The target is bacterial DNA-3-methyladenine glycosylase II: MKDKILKFEKKEFHSICNQLFQKDRGLHSIFIKHGYPPFWSRKPNFETLVHIILEQQVSLASAKAALAKLKNKIGSVTAPKILLLSDIELRECYFSRQKTSYVRDLAKFVLSKRLLTIA
The starting nanobody, numbered straight through from its first residue: QVQLVESGGGLVQAGGSLRLSCAASRRISSFKAMAWFRQAPGKEREFVAKILIEYAITTYGDSVKGRFTISRDKGKNTVYLQMDSLKPEDTAVYYCAATKESGTDVSPSAFAYWGQGTQVTVSS

Backbone model:
């Protein structure tokens, strides 16, 4: 149950962005740059948000390698699984300190709001 | 300075249930995680279950998944292990452990604080 990948609708993404503005303005600005889900070429789910965070300030190839390392470590990328990882384990997946903070804030937010799947 | 005390062990018939308790001398919110391990005679200490104290996120060993449930009560400074559908293979000394560090490592070396253990015996 807790291992399911959360998917969200455009309304839910807008709510995520608005609430992140109050908690983490850096993370909010990252997501606003990528627009809302109807304009995404990628699936609008938790893993995609993690991938967008990983793309900050590095090449797309470096971000893809970090995501691959993470998926090799935990399988599906879900909020509960992210919160199980230590600083050292995330650094081994090429997470910077700031990206680690962003991803943890995102994961805590997703768990507290219990995002719904598309009906 | 940190003490963990297990209770609730005993003798039970196969198919039965037991609930173990681990009382901490410090508030359990001071730990990142608490866990149960077990050791049968002649075997290495085996990971049973872990709970992240803040988020109540749980992890289980493959041999107990679906039968055992770890939980915590911050108000009572206690972590529990509900053991259902017990088998003779579950016979062991069960240890409570705690750590102030997060991580996925479930080896005994990942945990700094240990209880004295409580015996669980499951008769066939």
């Amino acid at each position: 149950m807790k291992d399911k990948i959360l998917k969200f609708e455009k309304k839910e993404f807008h709510s995520i962005c608005n609430q992140l503005f109050q908690k983490d303005r850096g993370l909010h600005s990252i997501f606003i740059k990528h627009g809302y889900p109807p304009f995404w070429s990628r699936k609008p789910n938790f893993e995609t948000l993690v991938h967008i965070i990983l793309e900050q300030q590095v090449s797309l190839a470096s971000a893809k390698a970090a995501l691959a390392k993470l998926k090799n470590k935990i399988g599906s990328v879900t909020a509960p699984k992210i919160l199980l990882l230590s600083d050292i384990e995330l650094r081994e997946c090429y997470f910077s300190r700031q990206k680690t903070s962003y991803v943890r804030d995102l994961a805590k937010f997703v768990l507290s709001k219990r995002l719904l799947t598309i009906a | 300075q940190v003490q963990l005390v297990e209770s609730g062990g005993g003798l039970v018939q196969a198919g039965g249930s037991l609930r173990l308790s681990c009382a901490a001398s410090r508030r359990i919110s001071s730990f990142k995680a608490m866990a149960w391990f077990r050791q049968a005679p002649g075997k290495e200490r085996e990971f049973v279950a872990k709970i992240l104290i803040e988020y109540a996120i749980t992890t289980y060993g493959d041999s107990v998944k679906g039968r055992f449930t770890i939980s915590r009560d911050k108000g009572k400074n206690t972590v529990y292990l509900q053991m259902d559908s017990l088998k003779p293979e579950d016979t062991a000394v069960y240890y409570c452990a705690a750590t102030k560090e997060s991580g996925t490592d479930v080896s005994p070396s990942a945990f700094a604080y240990w209880g004295q253990g409580t015996q669980v015996t499951v008769s066939s």
Every structure and every binding effect described here is computed, not measured.

The first variant carries two edits in CDR2, Y55R and A56G, and it ranks worse than the parent sequence. In the parent, Tyr55 lies against the target's Leu83 and Lys108, while Ala56 has no lasting contact with the target. With both edits in place, the model no longer settles on a reliable placement. One likely reason is charge: an arginine at 55 brings a positive group towards the target's Lys108, which is also positive. The glycine may contribute too, since the edits are not tested apart. The parent sequence stays as it is.

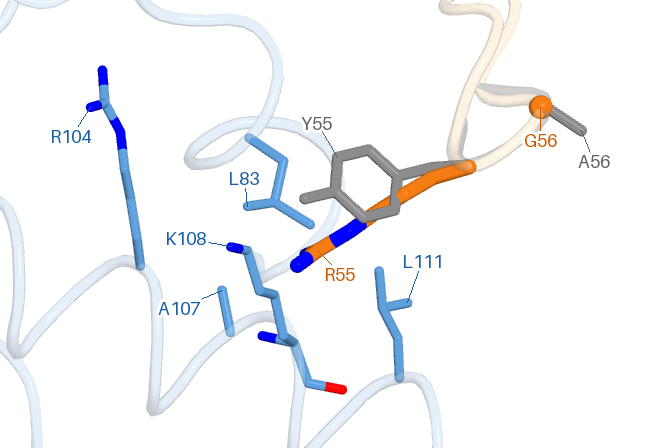
Y55R and A56G laid onto the parent's pose, with the old side chains in gray, the new ones in orange and the target's Leu83, Arg104, Ala107, Lys108 and Leu111 in blue. The close-ups each come from a single predicted structure, whose polar contacts are dashed; some don't hold up in repeat predictions, and the text doesn't count them.

The second variant makes a single CDR3 edit, G103S, and is predicted to be neutral. Gly103 shares a backbone-to-backbone hydrogen bond with the target's Leu84. Ser103 loses that bond and only grazes Leu84, Ser86 and Glu89, and the neighboring Thr104 of the binder no longer rests on Leu84. These losses would suggest a weaker predicted interface, so the contacts do not explain the even ranking. The edit is not carried forward.

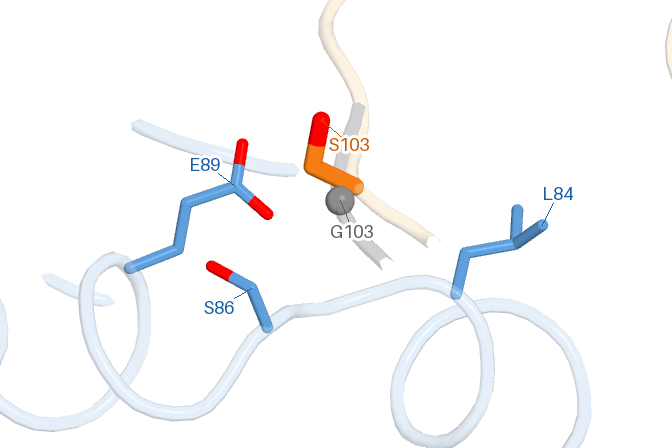
G103S, with the target's Leu84, Ser86 and Glu89.

The third variant returns to CDR2 with Y55E and A56Y, and it ranks about level with the parent sequence. Tyr55's firm contact with the target's Leu83 and Lys108 thins to a light touch once glutamate takes its place. Tyr56, like the alanine before it, finds no steady partner. Glutamate's negative charge is compatible with Lys108, which may offset some of the lost packing against Leu83. Neither edit is kept.

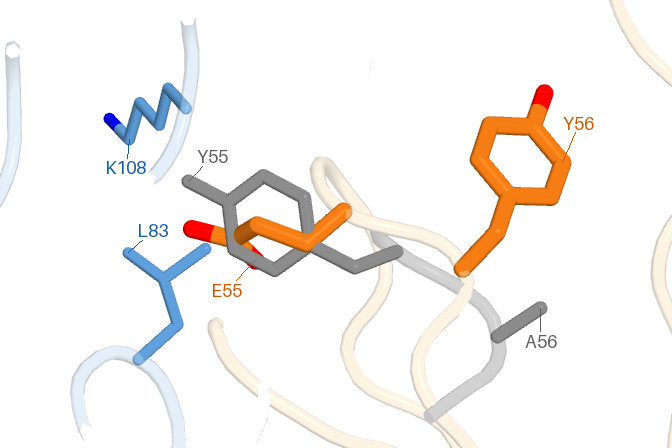
Y55E and A56Y, with the target's Leu83 and Lys108.

The fourth variant pairs I57F in CDR2 with S102I in CDR3, and the pair is expected to hurt. Ile57 packs against the target's Pro80, Leu83 and Leu84, a greasy patch, while Ser102 lightly meets Leu85 and Ser86. In the variant, neither new residue can be placed with confidence. Phenylalanine is also nonpolar, so polarity is not the problem at 57; its larger, flat ring may fit less well there, but the isoleucine at 102 could equally be responsible. The parent sequence is unchanged.

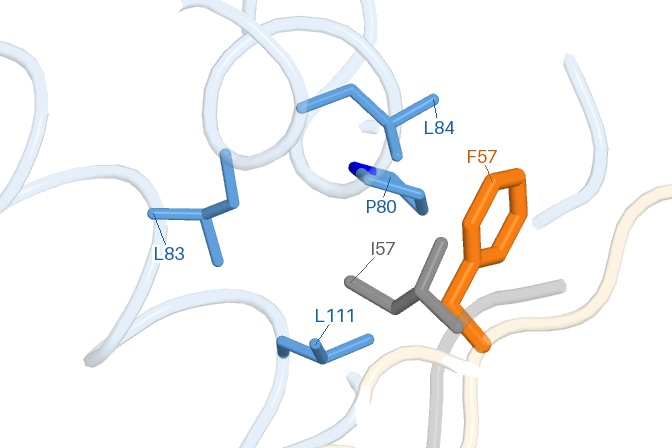
I57F, with the target's Pro80, Leu83, Leu84 and Leu111.

The fifth variant, T104S in CDR3, is predicted to be deleterious. Thr104 rests on the target's Leu84 and Glu89, and it hydrogen-bonds to Glu89 through both its backbone and its side chain. Serine keeps the hydroxyl but lacks threonine's methyl group, and the model loses confidence in how the variant sits. As this is the only edit, the small loss of nonpolar surface is the likeliest cause. Threonine stays in the parent sequence.

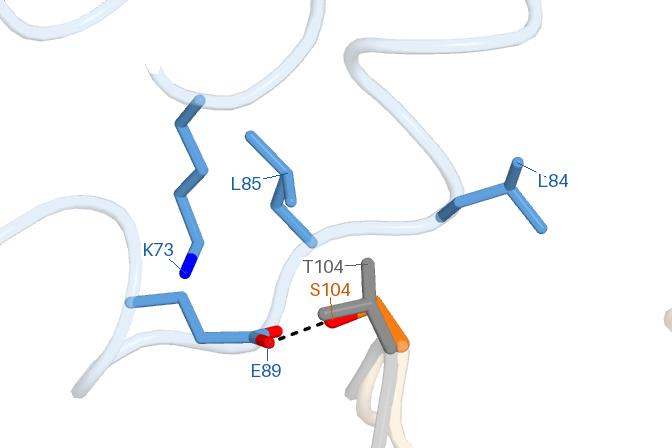
T104S, with the target's Lys73, Leu84, Leu85 and Glu89.

The sixth variant combines I57L in CDR2 with G103R in CDR3, and it ranks worse. The parent's Ile57 covers the target's Pro80, Leu83 and Leu84, and Gly103 contributes its backbone hydrogen bond to Leu84. Neither interaction can be relied on in the variant, whose placement is uncertain. Leucine is as greasy as isoleucine, so the more drastic change is the long, charged arginine where glycine had no side chain at all. That makes arginine a suspect, not a proven culprit. Both edits are dropped.

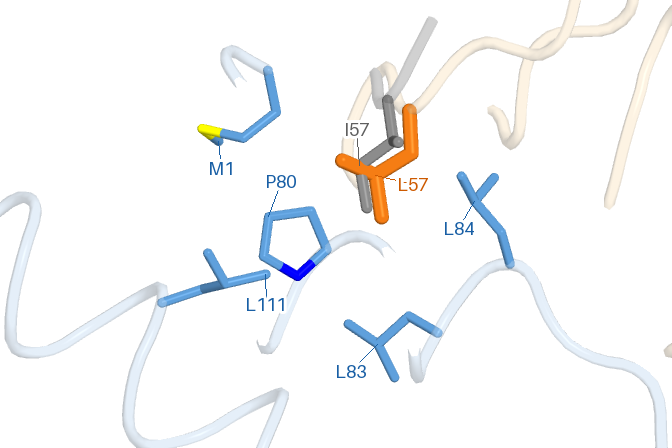
I57L, with the target's Met1, Pro80, Leu83, Leu84 and Leu111.

The seventh variant changes Thr59 in CDR2 to isoleucine, T59I, and is predicted to be neutral. Thr59 only brushes the target's Leu84, whereas Ile59 rests on it more fully, as might be expected when one nonpolar side chain meets another. The extra contact does not translate into a better ranking, and the model offers no clear reason. The parent sequence keeps its threonine.

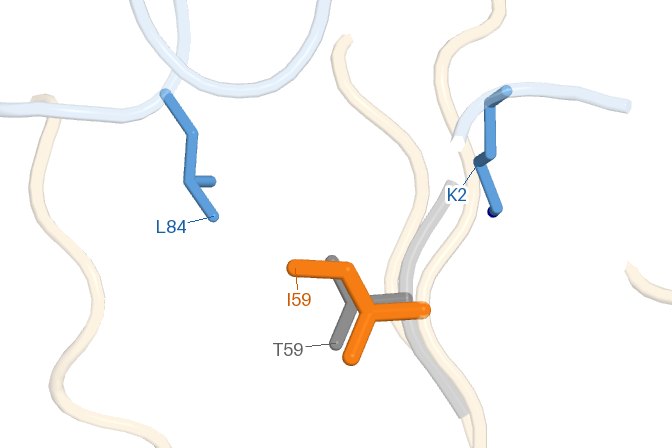
T59I, with the target's Lys2 and Leu84.

The eighth variant, E101R in CDR3, swaps a negative side chain for a positive one and makes no real difference to the ranking. Neither Glu101 nor Arg101 has a steady contact with the target. A residue this far from the surface has little chance to influence predicted binding directly, even when its charge is reversed. The edit is not adopted.

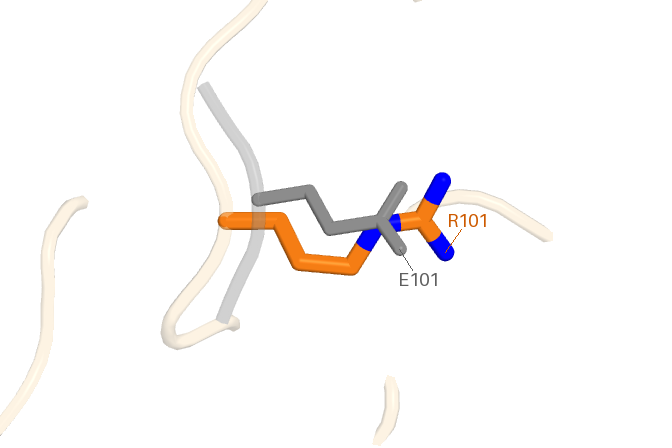
E101R, with no target residue close enough to be drawn.

The ninth variant carries Y55V and I57R, both in CDR2, and is expected to hurt. It alters two neighboring anchors at once: Tyr55, which lies on the target's Leu83 and Lys108, and Ile57, which lies on Pro80, Leu83 and Leu84. The modelled complex loses its dependable arrangement. Arginine puts a charge where the target offers mostly nonpolar surface, and valine is much smaller than tyrosine; either change, or both, could be to blame. The parent sequence goes on unaltered.

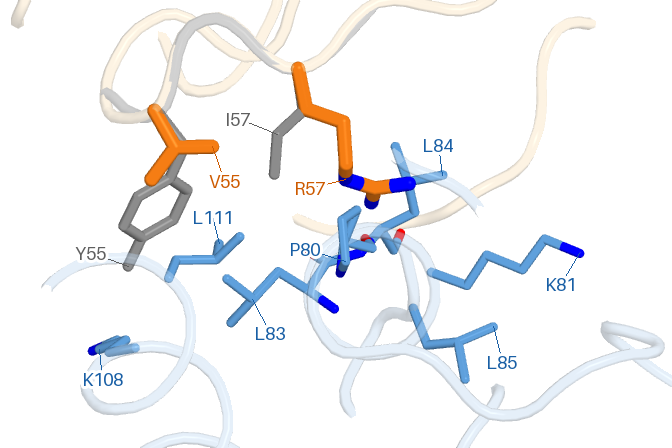
I57R and Y55V laid onto the parent's pose, with the target's Pro80, Lys81, Leu83, Leu84, Leu85, Lys108 and Leu111.

The tenth variant joins Y55R to T59D, again in CDR2, and it ranks worse than the parent sequence. Tyr55's contact with the target's Leu83 and Lys108 and Thr59's faint one with Leu84 both give way to an unreliable placement. As in the first variant, Arg55 would bring positive charge close to Lys108, and here Asp59 also sets a charge near a leucine. The two effects cannot be separated, and neither edit is retained.

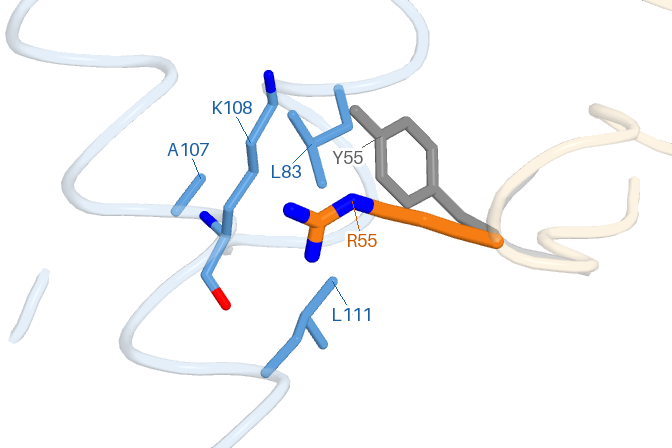
Y55R laid onto the parent's pose, with the target's Leu83, Ala107, Lys108 and Leu111.

The eleventh variant makes one edit in CDR2, L52K, and is predicted to be deleterious. Leu52 packs against the target's Leu84, one nonpolar side chain on another. Lysine ends in a positive charge that gains little from a leucine, which probably explains why the model cannot place this variant firmly. With no second edit to share the blame, the result speaks for keeping leucine at 52, and the parent sequence does so.

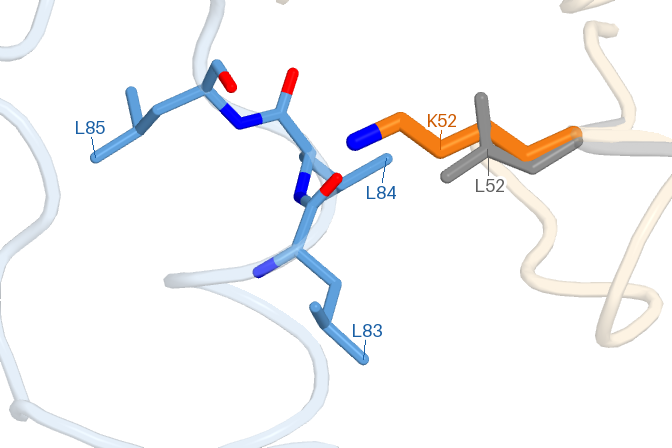
L52K laid onto the parent's pose, with the target's Leu83, Leu84 and Leu85.

The twelfth variant brings together I57F in CDR2 and T104N in CDR3, and it too ranks worse. The parent's Ile57 sits on the target's Pro80, Leu83 and Leu84; its Thr104 touches Leu84 and Glu89 and hydrogen-bonds to Glu89. No trustworthy placement emerges for the new pair. Asparagine can still hydrogen-bond but is more polar than threonine, which may suit Leu84 less well. Phenylalanine at 57 is once more accompanied by another edit, so its own effect stays open. Nothing is carried forward.

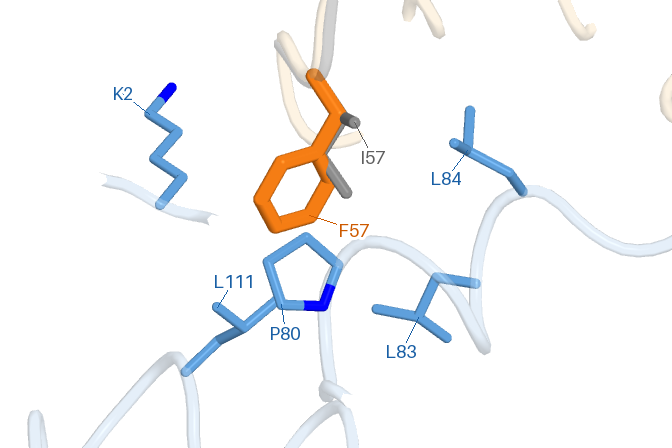
I57F laid onto the parent's pose, with the target's Lys2, Pro80, Leu83, Leu84 and Leu111.

The thirteenth variant has Y55F and T58I, both in CDR2, and it ranks better. Phe55 keeps Tyr55's contacts with the target's Leu83 and Lys108 and adds Leu111. Ile58 gains a slight touch on Lys2, where Thr58 had no steady contact. Removing tyrosine's hydroxyl leaves a wholly nonpolar ring, which plausibly suits the two leucines, though the share owed to Ile58 is unknown. Both edits join the parent sequence.

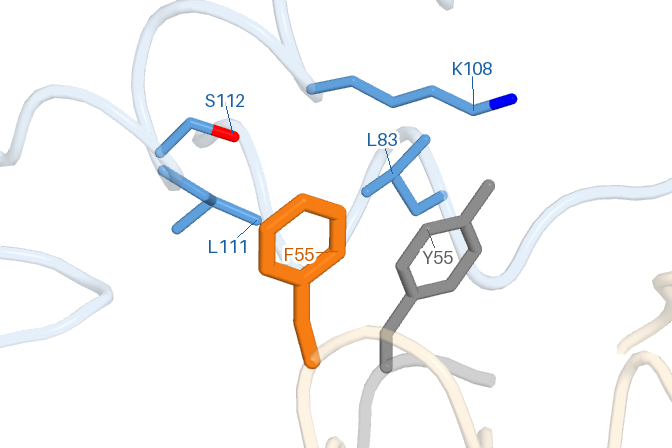
Y55F, with the target's Leu83, Lys108, Leu111 and Ser112.

The fourteenth variant, S102R in CDR3, is predicted to be beneficial. Ser102 only skims the target's Leu83, Leu84, Leu85, Ser86 and Arg104. The side chain of Arg102 hydrogen-bonds to the backbone of Leu83 and packs against Ser86 and the target's Arg104. It also lies near two like charges, Arg104 and Lys108, which should count against it. The longer side chain's added contacts apparently outweigh that cost. Arg102 enters the parent sequence.

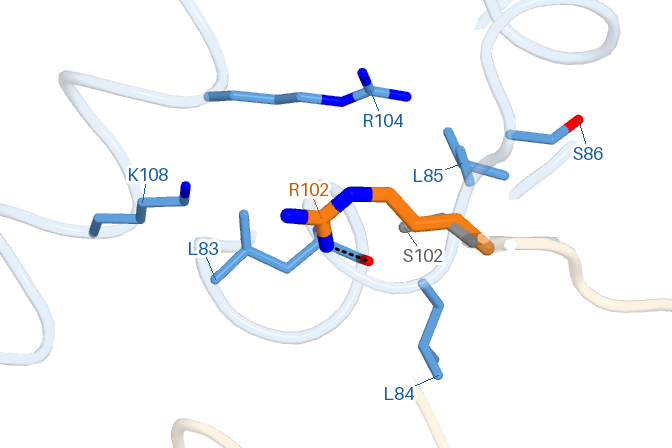
S102R, with the target's Leu83, Leu84, Leu85, Ser86, Arg104 and Lys108.

The fifteenth variant combines A33L in CDR1 with T104W in CDR3, and it ranks better than the parent sequence. Leu33 adds only a glancing contact with the target's Leu84. Trp104 gives up threonine's side-chain hydrogen bond to Glu89 but spreads over Lys73, Ile74, Lys81, Leu84 and Leu85. Its backbone still bonds to Glu89 and now also pairs with the backbone of Leu84. Nearby, Arg102 reaches Leu85 and Asp105 gains a backbone hydrogen bond to Glu89, while Leu52 leaves Leu84. Tryptophan's large aromatic surface is the probable main gain, but the edits arrive together. Both are kept.

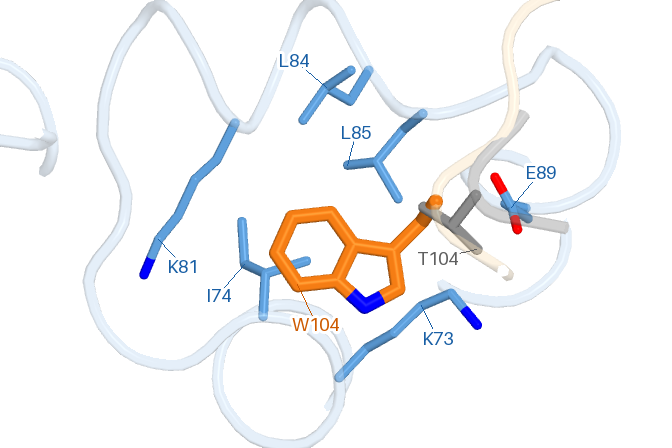
T104W, with the target's Lys73, Ile74, Lys81, Leu84, Leu85 and Glu89.

The sixteenth variant retries G103S in this updated parent sequence and is again predicted to be neutral. This time Ser103 preserves the backbone-to-backbone hydrogen bond with the target's Leu84, though Arg102 no longer rests on Ser86. Serine is small and the main bond survives, which fits an even ranking. Glycine remains at 103.

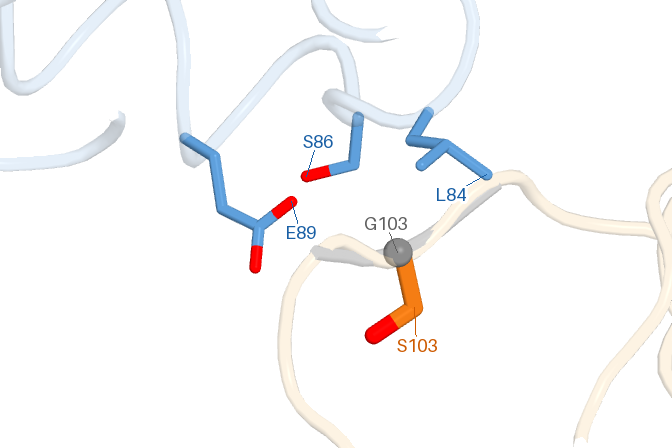
G103S in the updated parent, with the target's Leu84, Ser86 and Glu89.

The seventeenth variant, W104H in CDR3, is predicted to be strongly deleterious, ranking far below the parent sequence. Of everything Trp104 does, His104 retains only the backbone hydrogen bond to the target's Glu89. The whole pose shifts, and Asp105 loses its own backbone bond to Glu89. Histidine is aromatic too, but smaller and more polar, so it probably cannot replace tryptophan's broad nonpolar cover. Tryptophan stays.

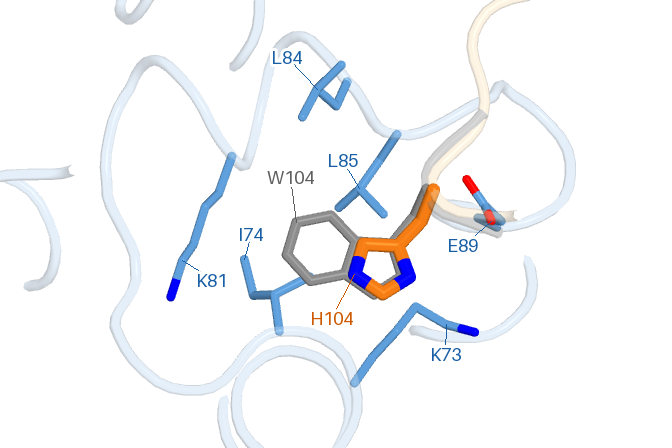
W104H, with the target's Lys73, Ile74, Lys81, Leu84, Leu85 and Glu89.

The best design overall therefore carries A33L, Y55F, T58I, S102R and T104W, and is predicted to be far better than the starting nanobody: QVQLVESGGGLVQAGGSLRLSCAASRRISSFKLMAWFRQAPGKEREFVAKILIEFAIITYGDSVKGRFTISRDKGKNTVYLQMDSLKPEDTAVYYCAATKERGWDVSPSAFAYWGQGTQVTVSS

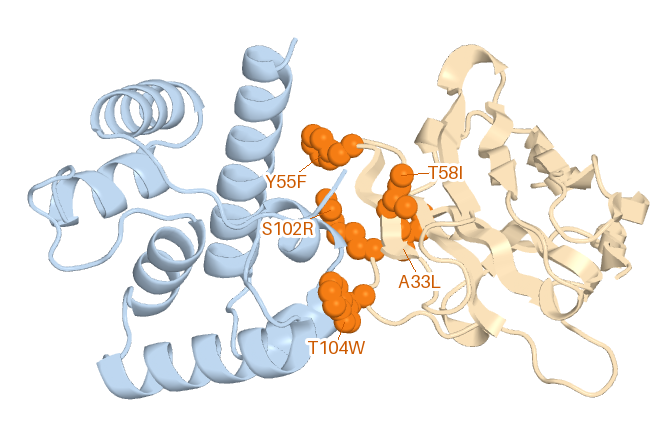
The whole complex, with the target in pale blue, the binder in pale orange and the side chains that differ from the start as orange spheres.

The predictions favor a binder that covers the target's leucine-rich patch, Leu83 to Leu85 with Pro80 and Leu111 beside it, using nonpolar side chains from CDR2 and CDR3. Position 104 wants a large aromatic surface: tryptophan is favored, and replacing it with histidine costs a great deal. Position 55 suits phenylalanine; both variants with arginine there fare badly, though each has a second edit, while glutamate is tolerated. Leucine belongs at 52, where lysine hurts. Isoleucine at 57 is the safe choice, as every variant that changes it ranks worse, but always alongside another edit.

Position 102 rewards a long side chain that can hydrogen-bond, and arginine works there despite the target's nearby Arg104 and Lys108. Position 103 accepts glycine or serine, while arginine is doubtful. In the best design, Asp105 also forms a salt bridge with the target's Lys73, despite lying near the like-charged Glu89, so it seems worth keeping. What to avoid, on this evidence, is charge set against the leucines without a partner, and small or more polar replacements at 104.